The target was an LppP/LprE family lipoprotein from an unclassified Rhodococcus, possibly a single domain of it.

Target sequence: MGTSEAEPLCLDLTWGQVPQAVDSLPLVFADSPWVATDMGDPCASFTWVEALPYGATVSSPTHLLFFHDAEYLGTATSEPYGFTSVAAQSADTITVSYRWPLAADANANPTGGPATIDYRWDGTQVT

Starting binder sequence: NSERERAEYYRRKARELIERLRGIPEARELIEAAEKAARLYERGEVSIDELEARAYALPPFALYLEHQ

This is the structural model for those sequences.
Amino acid sequence: MGTSEAEPLCLDLTWGQVPQAVDSLPLVFADSPWVATDMGDPCASFTWVEALPYGATVSSPTHLLFFHDAEYLGTATSEPYGFTSVAAQSADTITVSYRWPLAADANANPTGGPATIDYRWDGTQVT
Amino acid sequence: NSERERAEYYRRKARELIERLRGIPEARELIEAAEKAARLYERGEVSIDELEARAYALPPFALYLEHQ
Repeated sequence: MGTSEAEPLCLDLTWGQVPQAVDSLPLVFADSPWVATDMGDPCASFTWVEALPYGATVSSPTHLLFFHDAEYLGTATSEPYGFTSVAAQSADTITVSYRWPLAADANANPTGGPATIDYRWDGTQVT
Repeated sequence: NSERERAEYYRRKARELIERLRGIPEARELIEAAEKAARLYERGEVSIDELEARAYALPPFALYLEHQ
């Protein structure tokens, strides 16, 4: 007997909607395509994917891509930012931490910030 | 040629944000670090990684200021 298709589909970094969304991102440099490198809970209704440019270093820009019910919603910021990480995820909120290296910091150890931004799914869009 | 293209992009990106942030006291050290990195890169004294890091430090700082 076939199973119900009402079960939520889980995202995968390597196939389906995730690579398609990553491939839609505007390139910064032609020789550095975006690569999906991390994700939140793949089975959550509201979740995220991190993309870095191929060959990224610690200072390279990051995009965060949001998905709801496996539908790609767009990126957290219109341009990619550096030193970005996800601090928390709940059913309707993804909290993102943006940092920056202070003048005396090494590139790999940014102590500026964090600037924390909550991205909320309001039932129709991310706010 | 790829490094030249990247360096030109990073310098342009930094310059645009520096113009927005100039005159804001909290931004002064980051602006000075970005301007110093550009000078040192032109002199061959730091790598392009330093230029990239300083260019990408400015947008999240600008975001922080907007959320005060």

All structures and changes in binding described here were computed, and none was measured.

The first design changed the binder's leucine 30 to lysine and arginine 54 to isoleucine. It was predicted to bind much more weakly than the starting sequence, which remained the parent. Leu30, in the second helix, had rested against the target's Trp100 and Leu102. Arg54, in the third helix, had hydrogen-bonded to the backbone of the same target loop at Pro101, Leu102 and Ala103. The edited binder could not be placed reliably on the target, so its contacts were unknown. Lysine brought a charge to a hydrophobic contact and isoleucine had no side-chain hydrogen-bond donor, so either edit could have been responsible.

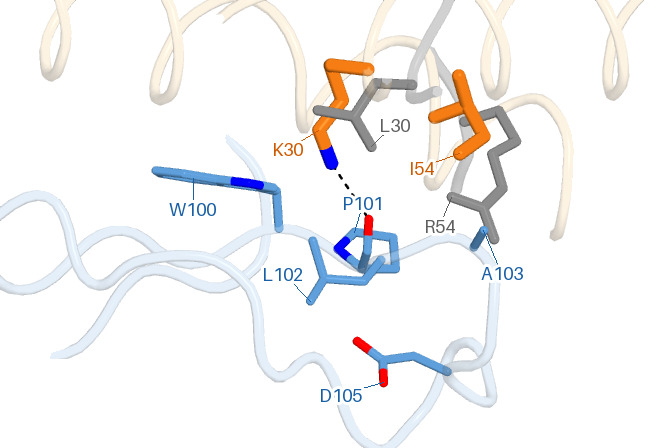
Leucine 30 to lysine and arginine 54 to isoleucine near the target's Trp100 to Ala103, with old side chains in gray, new ones in orange and target residues in blue. In every panel, a dashed line is a polar contact in that particular model; the text counts only contacts that most of the models share.

The next design changed aspartate 49 to tyrosine, in the binder's third helix. Predicted binding was essentially unchanged, and the edit was not kept. Asp49 had only grazed the target's Thr57, Ser59 and Asn107, whereas the tyrosine lay against Thr57. An added contact at this margin of the interface was apparently worth little.

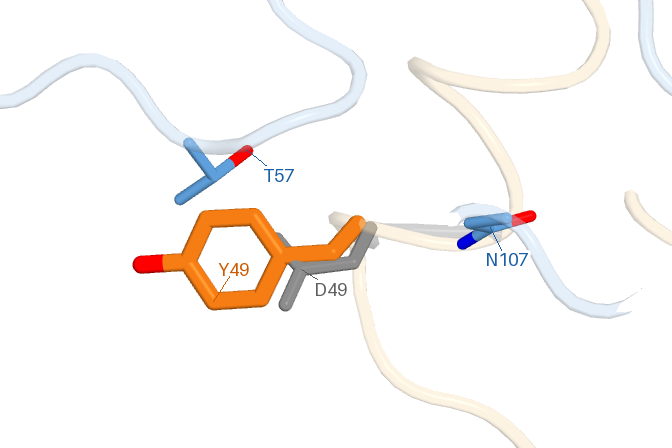
Aspartate 49 to tyrosine, with the target's Thr57 and Asn107.

With glutamate 52 changed to serine, the binder came out behind in the prediction, and the parent stood. Glu52 had reached from the third helix to a polar target loop, hydrogen-bonding to Thr57, Ser59 and Ser60 and lying along both serines. The replacement bonded only to the target's Ser59, including its backbone. Serine was still polar, but probably too short to cover the loop.

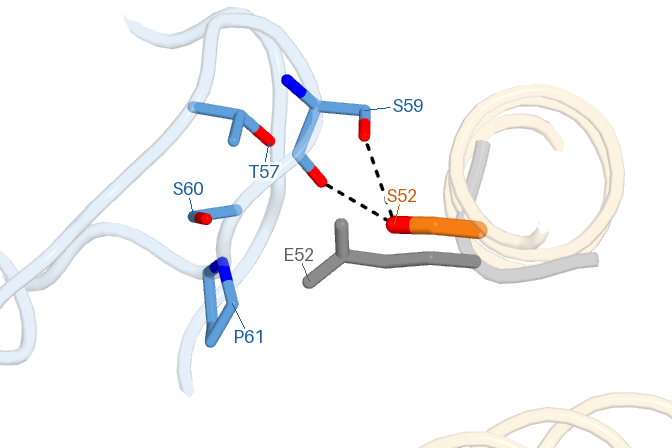
Glutamate 52 to serine, with the target's Thr57, Ser59, Ser60 and Pro61.

Changing proline 59 to methionine, farther along the third helix, reduced predicted binding, and the edit was dropped. Both side chains touched the target's Tyr81. Elsewhere, the backbone of the binder's Asp49 gained a hydrogen bond to the target's Asn107, and the binder's Arg6 lost its salt bridge to the target's Asp31. The longer side chain found no new partner, but the contacts gave no clear cause for the decline.

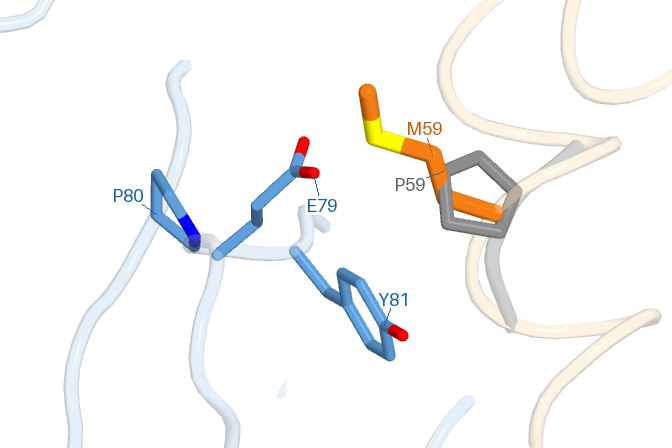
Proline 59 to methionine, with the target's Glu79, Pro80 and Tyr81.

The adjacent binder residue was edited next, proline 60 to asparagine. This design was predicted to bind more tightly and became the parent. Pro60 had sat among the target's Tyr81, Tyr98, Arg99 and Trp100 without forming hydrogen bonds. Asparagine stayed against Tyr98, Arg99 and Trp100 and added hydrogen bonds to the backbone of Gly82 and Arg99. The binder's Tyr56 also came into contact with the target's Tyr81, Gly82 and Phe83. Although lined with aromatic rings, this pocket offered polar backbone groups, which a small amide could plausibly satisfy where proline could not.

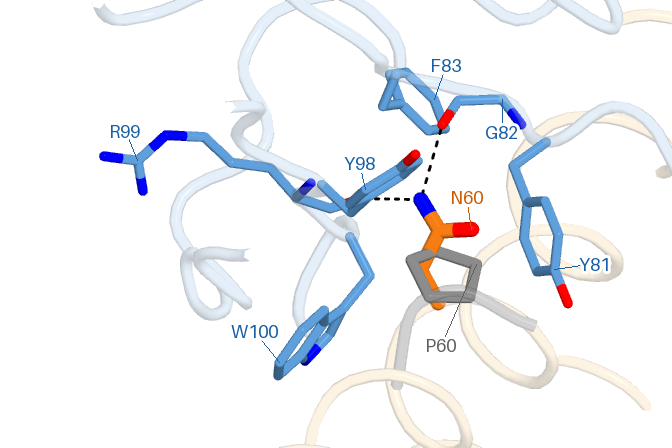
Proline 60 to asparagine, with the target's Tyr81, Gly82, Tyr98, Arg99 and Trp100.

The following design combined tyrosine 9 to tryptophan with glutamate 52 to arginine. It came out ahead in the prediction, and both edits passed into the new parent. In the first helix, Trp9 retained the tyrosine's contacts with the target's Val28 and Phe29 and extended to Pro61, as a larger ring might. Arg52 still lay along the target's Ser59 and Ser60 and hydrogen-bonded to Thr57 and Ser59, though no longer to Ser60. The binder's Tyr56 gained hydrogen bonds to the target backbone at Pro80 and Tyr81 while leaving Phe83, and the binder's Arg54 lost its bond to Pro101. The gain could not be assigned to either edit alone. Reversing the charge at position 52 was at least tolerated, which made sense opposite uncharged hydroxyl groups.

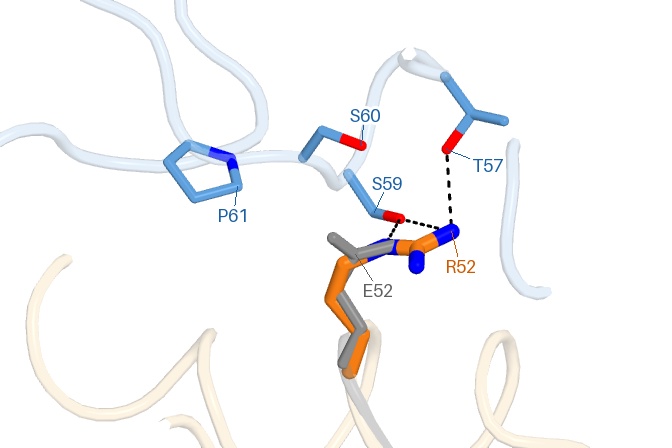
Glutamate 52 to arginine, with the target's Thr57, Ser59, Ser60 and Pro61.

Arginine 52 to asparagine gave a design predicted to bind more weakly, so the arginine stayed. Asn52 made only glancing contact with the target's Ser59, and the position's hydrogen bonds to the loop were gone. The binder's Tyr56 and Asn60 also lost interactions with the target's Tyr81. Gains elsewhere, including a hydrogen bond from the binder's Tyr10 to the target's Ser59 backbone, did not make up the difference. Together with the serine result, this suggested that position 52 needed length more than a particular charge.

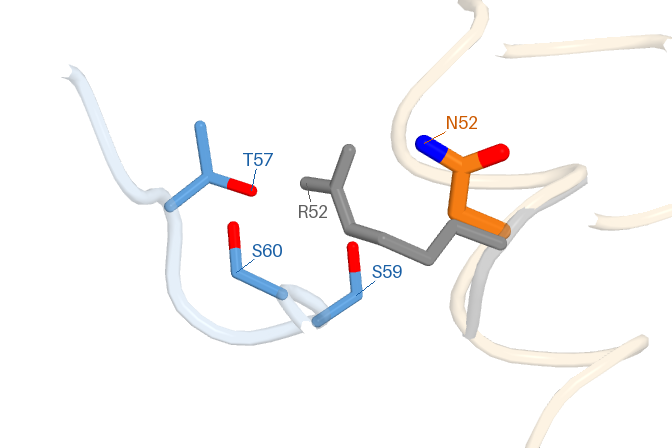
Arginine 52 to asparagine, with the target's Thr57, Ser59 and Ser60.

Alanine 53 to arginine and tyrosine 56 to glutamate were then introduced together in the third helix. Predicted binding was greatly reduced, and neither edit was retained. Ala53 had touched the target's Phe83 and Asn107, of which arginine kept only Asn107. Tyr56 had fitted against the target's Pro61, Tyr81 and Gly82 and bonded to the backbone of Pro80 and Tyr81, while glutamate merely brushed the nearby surface. Losing this well-seated ring was a likely cause, although the bulky, charged residue at position 53 could also have contributed.

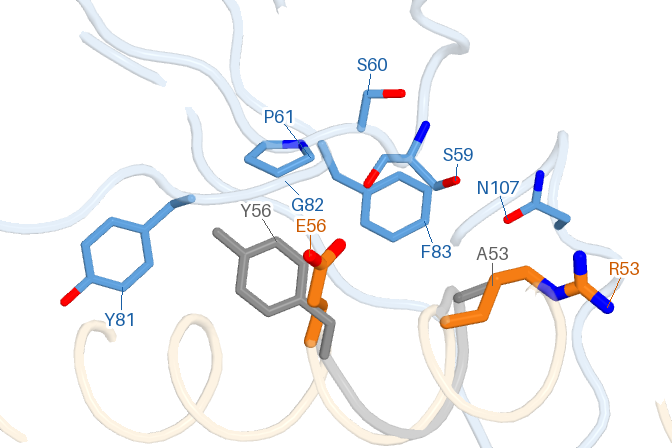
Tyrosine 56 to glutamate and alanine 53 to arginine, with the target's Pro61, Tyr81, Gly82, Phe83 and Asn107.

Another design changed phenylalanine 61 to methionine, also in the third helix. Predicted binding was improved, making this the parent. Both residues leaned on the target's Trp100 and no other contact changed, so the contacts alone did not explain the gain. A flexible, sulfur-containing side chain may have fitted the indole ring more comfortably than a rigid phenyl group.

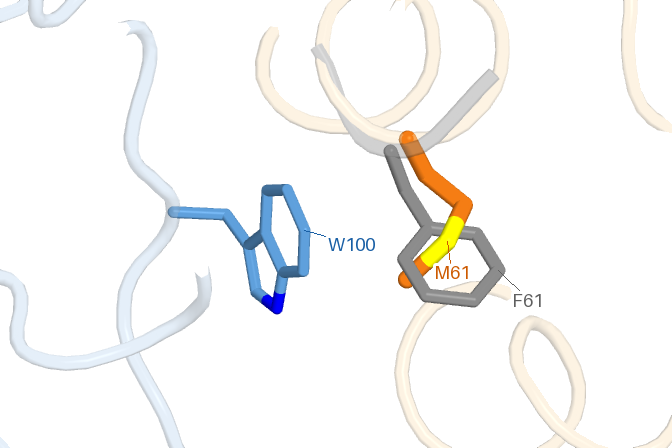
Phenylalanine 61 to methionine, with the target's Trp100.

When tyrosine 64 was changed to valine, the binder fell far behind in the prediction, and the tyrosine was kept. From late in the third helix, Tyr64 had spanned the target's Trp100 and Ala115. Valine reached only Ala115. The loss of ring contact with Trp100 probably accounted for much of the drop, and valine's branched side chain is also less suited to a helix.

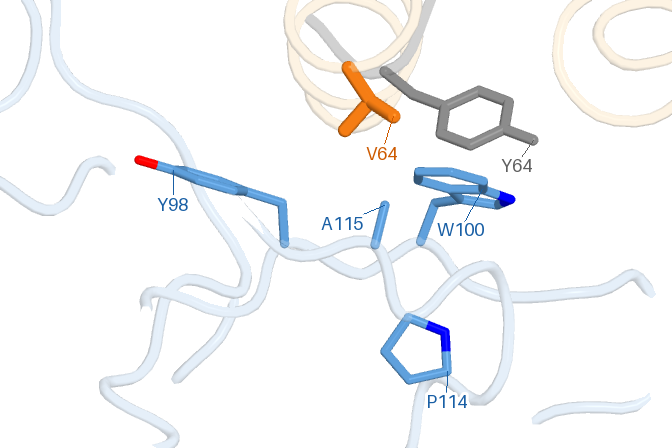
Tyrosine 64 to valine, with the target's Tyr98, Trp100, Pro114 and Ala115.

Proline 59 to alanine yielded a binder predicted to bind more tightly, and it took over as the parent. Alanine touched the target's Tyr81 just as proline had, and the differences lay elsewhere. In the binder's second helix, Glu29 and Ala33 met the target's Ala103, with Glu29 hydrogen-bonding to its backbone. Meanwhile the binder's Trp9 and Tyr10 left the target's Pro61, and its Ala53 left Asn107. The binder may have settled slightly differently, but proline removal alone was not a sufficient explanation, since methionine here had reduced predicted binding in an earlier parent.

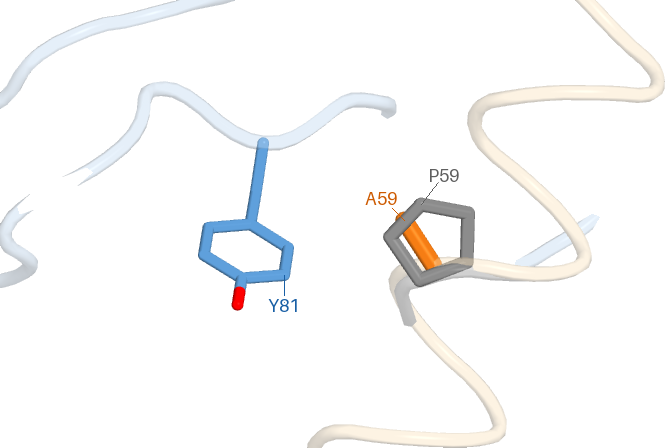
Proline 59 to alanine, with the target's Tyr81.

Leucine 63 to phenylalanine made no appreciable difference to predicted binding, and the parent kept its leucine. This third-helix residue lay on a hydrophobic patch formed by the target's Tyr81, Tyr98 and Ile117. Phenylalanine covered the same patch and reached Thr77, while the binder's Ala57 gained contact with the target's Pro101. The patch seemed to have room for a ring but to be served equally well by leucine.

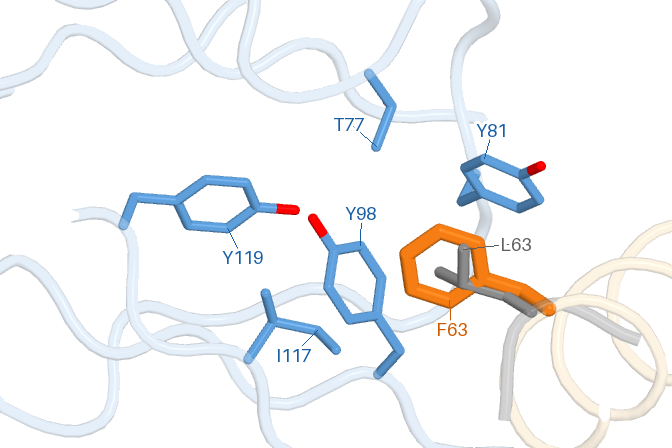
Leucine 63 to phenylalanine, with the target's Thr77, Tyr81, Tyr98 and Ile117.

In the first helix, arginine 6 to valine came out about level with the parent in the prediction and was not adopted. Arg6 had formed a salt bridge with the target's Asp31 and a hydrogen bond with Ser32, besides touching Phe29. Valine kept only the Phe29 contact. The lost polar interactions presumably added little, as is common where water can compete for them. This also made the broken Asp31 salt bridge a doubtful explanation for the methionine 59 result.

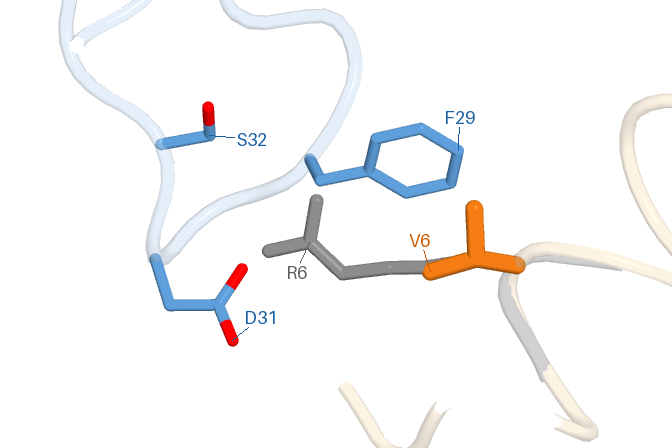
Arginine 6 to valine, with the target's Phe29, Asp31 and Ser32.

A design with arginine 54 changed to tyrosine was predicted to bind far more weakly and was set aside. Arg54 had hydrogen-bonded to the target backbone at Pro101 and Leu102, whereas tyrosine scarcely reached Pro101. The binder's Glu29 and Ala33 also lost their hold on the target's Ala103. Arginine's long, flexible side chain can donate hydrogen bonds to neighboring backbone carbonyls, and it appeared to secure this loop against the binder. The first design, which also lacked Arg54, fitted that reading, but here the position was edited alone.

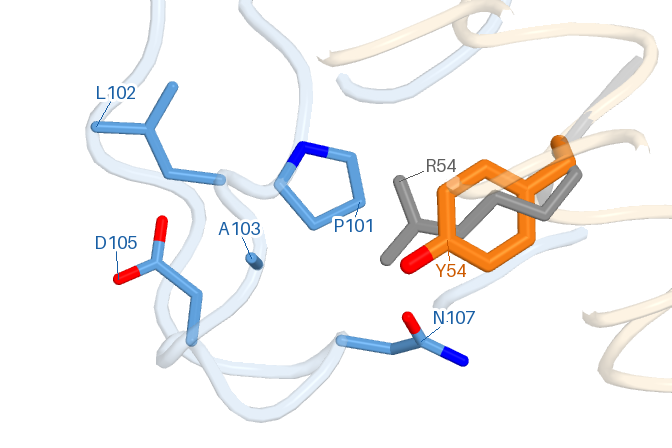
Arginine 54 to tyrosine, with the target's Pro101, Leu102 and Ala103.

Near the binder's C-terminus, histidine 67 to asparagine left predicted binding about where it was, and the parent was retained. Either side chain rested on the target's Ile117. This peripheral contact did not appear to require a ring.

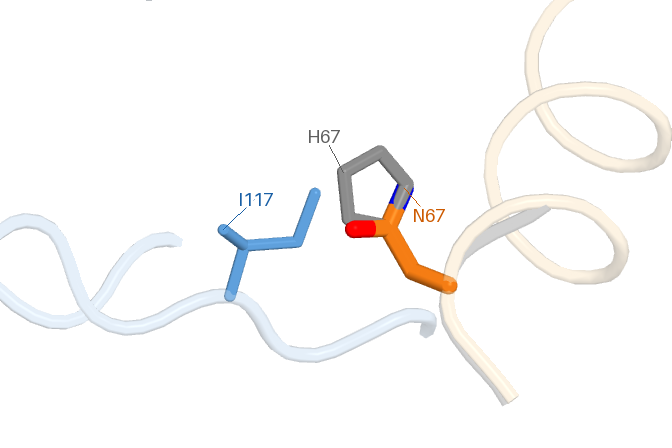
Histidine 67 to asparagine, with the target's Ile117.

Alanine 59 to glutamate was predicted to bind about as tightly as the parent, so alanine remained. Glutamate preserved the contact with the target's Tyr81. The binder's Asn60 gained contact with the target's Tyr98, while its Lys13 lost a salt bridge to Glu79, Tyr56 lost contact with Tyr81, and Leu63 with Ile117. That a long, charged residue was tolerated argued against a simple size rule at position 59 and left the methionine result unexplained.

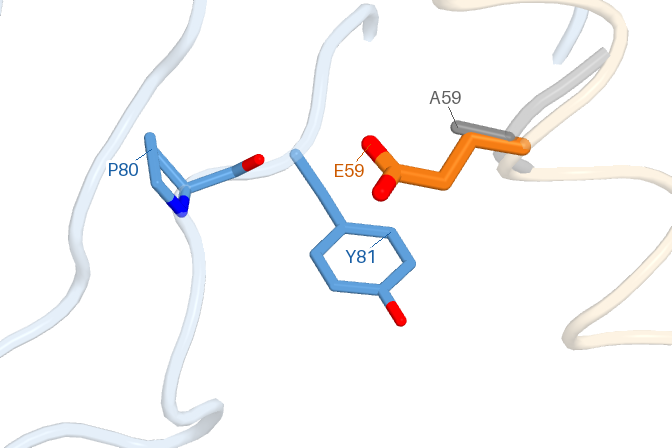
Alanine 59 to glutamate, with the target's Pro80 and Tyr81.

The best design overall carried tyrosine 9 to tryptophan, glutamate 52 to arginine, proline 59 to alanine, proline 60 to asparagine and phenylalanine 61 to methionine. It was predicted to bind much more tightly than the starting binder, with a confidently modelled interface.

Final binder sequence: NSERERAEWYRRKARELIERLRGIPEARELIEAAEKAARLYERGEVSIDELRARAYALANMALYLEHQ

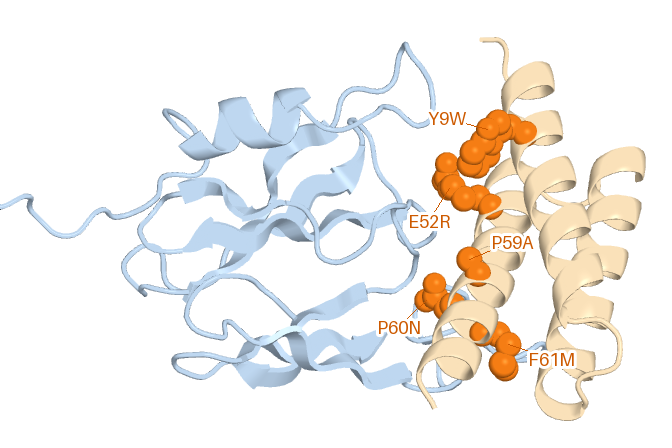
The whole final complex, with the target in pale blue, the binder in pale orange and side chains that differ from the start as orange spheres.

The predictions favored an interface carried by the binder's third helix, with polar side chains aimed at the target's loops. These were arginine at 54 for the backbone of Pro101 and Leu102, asparagine at 60 for the backbone of Gly82 and Arg99, and a long polar residue at 52 for Thr57, Ser59 and Ser60. Around the target's Trp100, they favored methionine at binder position 61 and tyrosine at 64, while either leucine or phenylalanine at 63 suited the patch of Tyr81, Tyr98 and Ile117. Tyrosine at 56, against the target's Pro61 and Tyr81, and tryptophan at 9, against Val28 and Phe29, were supported only by paired edits. Alanine or glutamate served at binder position 59, and positions 6, 49 and 67 tolerated the replacements tried. The predictions argued against short side chains at 52, proline or methionine at 59, and proline at 60, and most strongly against giving up Arg54, shrinking Tyr64, or placing charges at 53 and 56 together.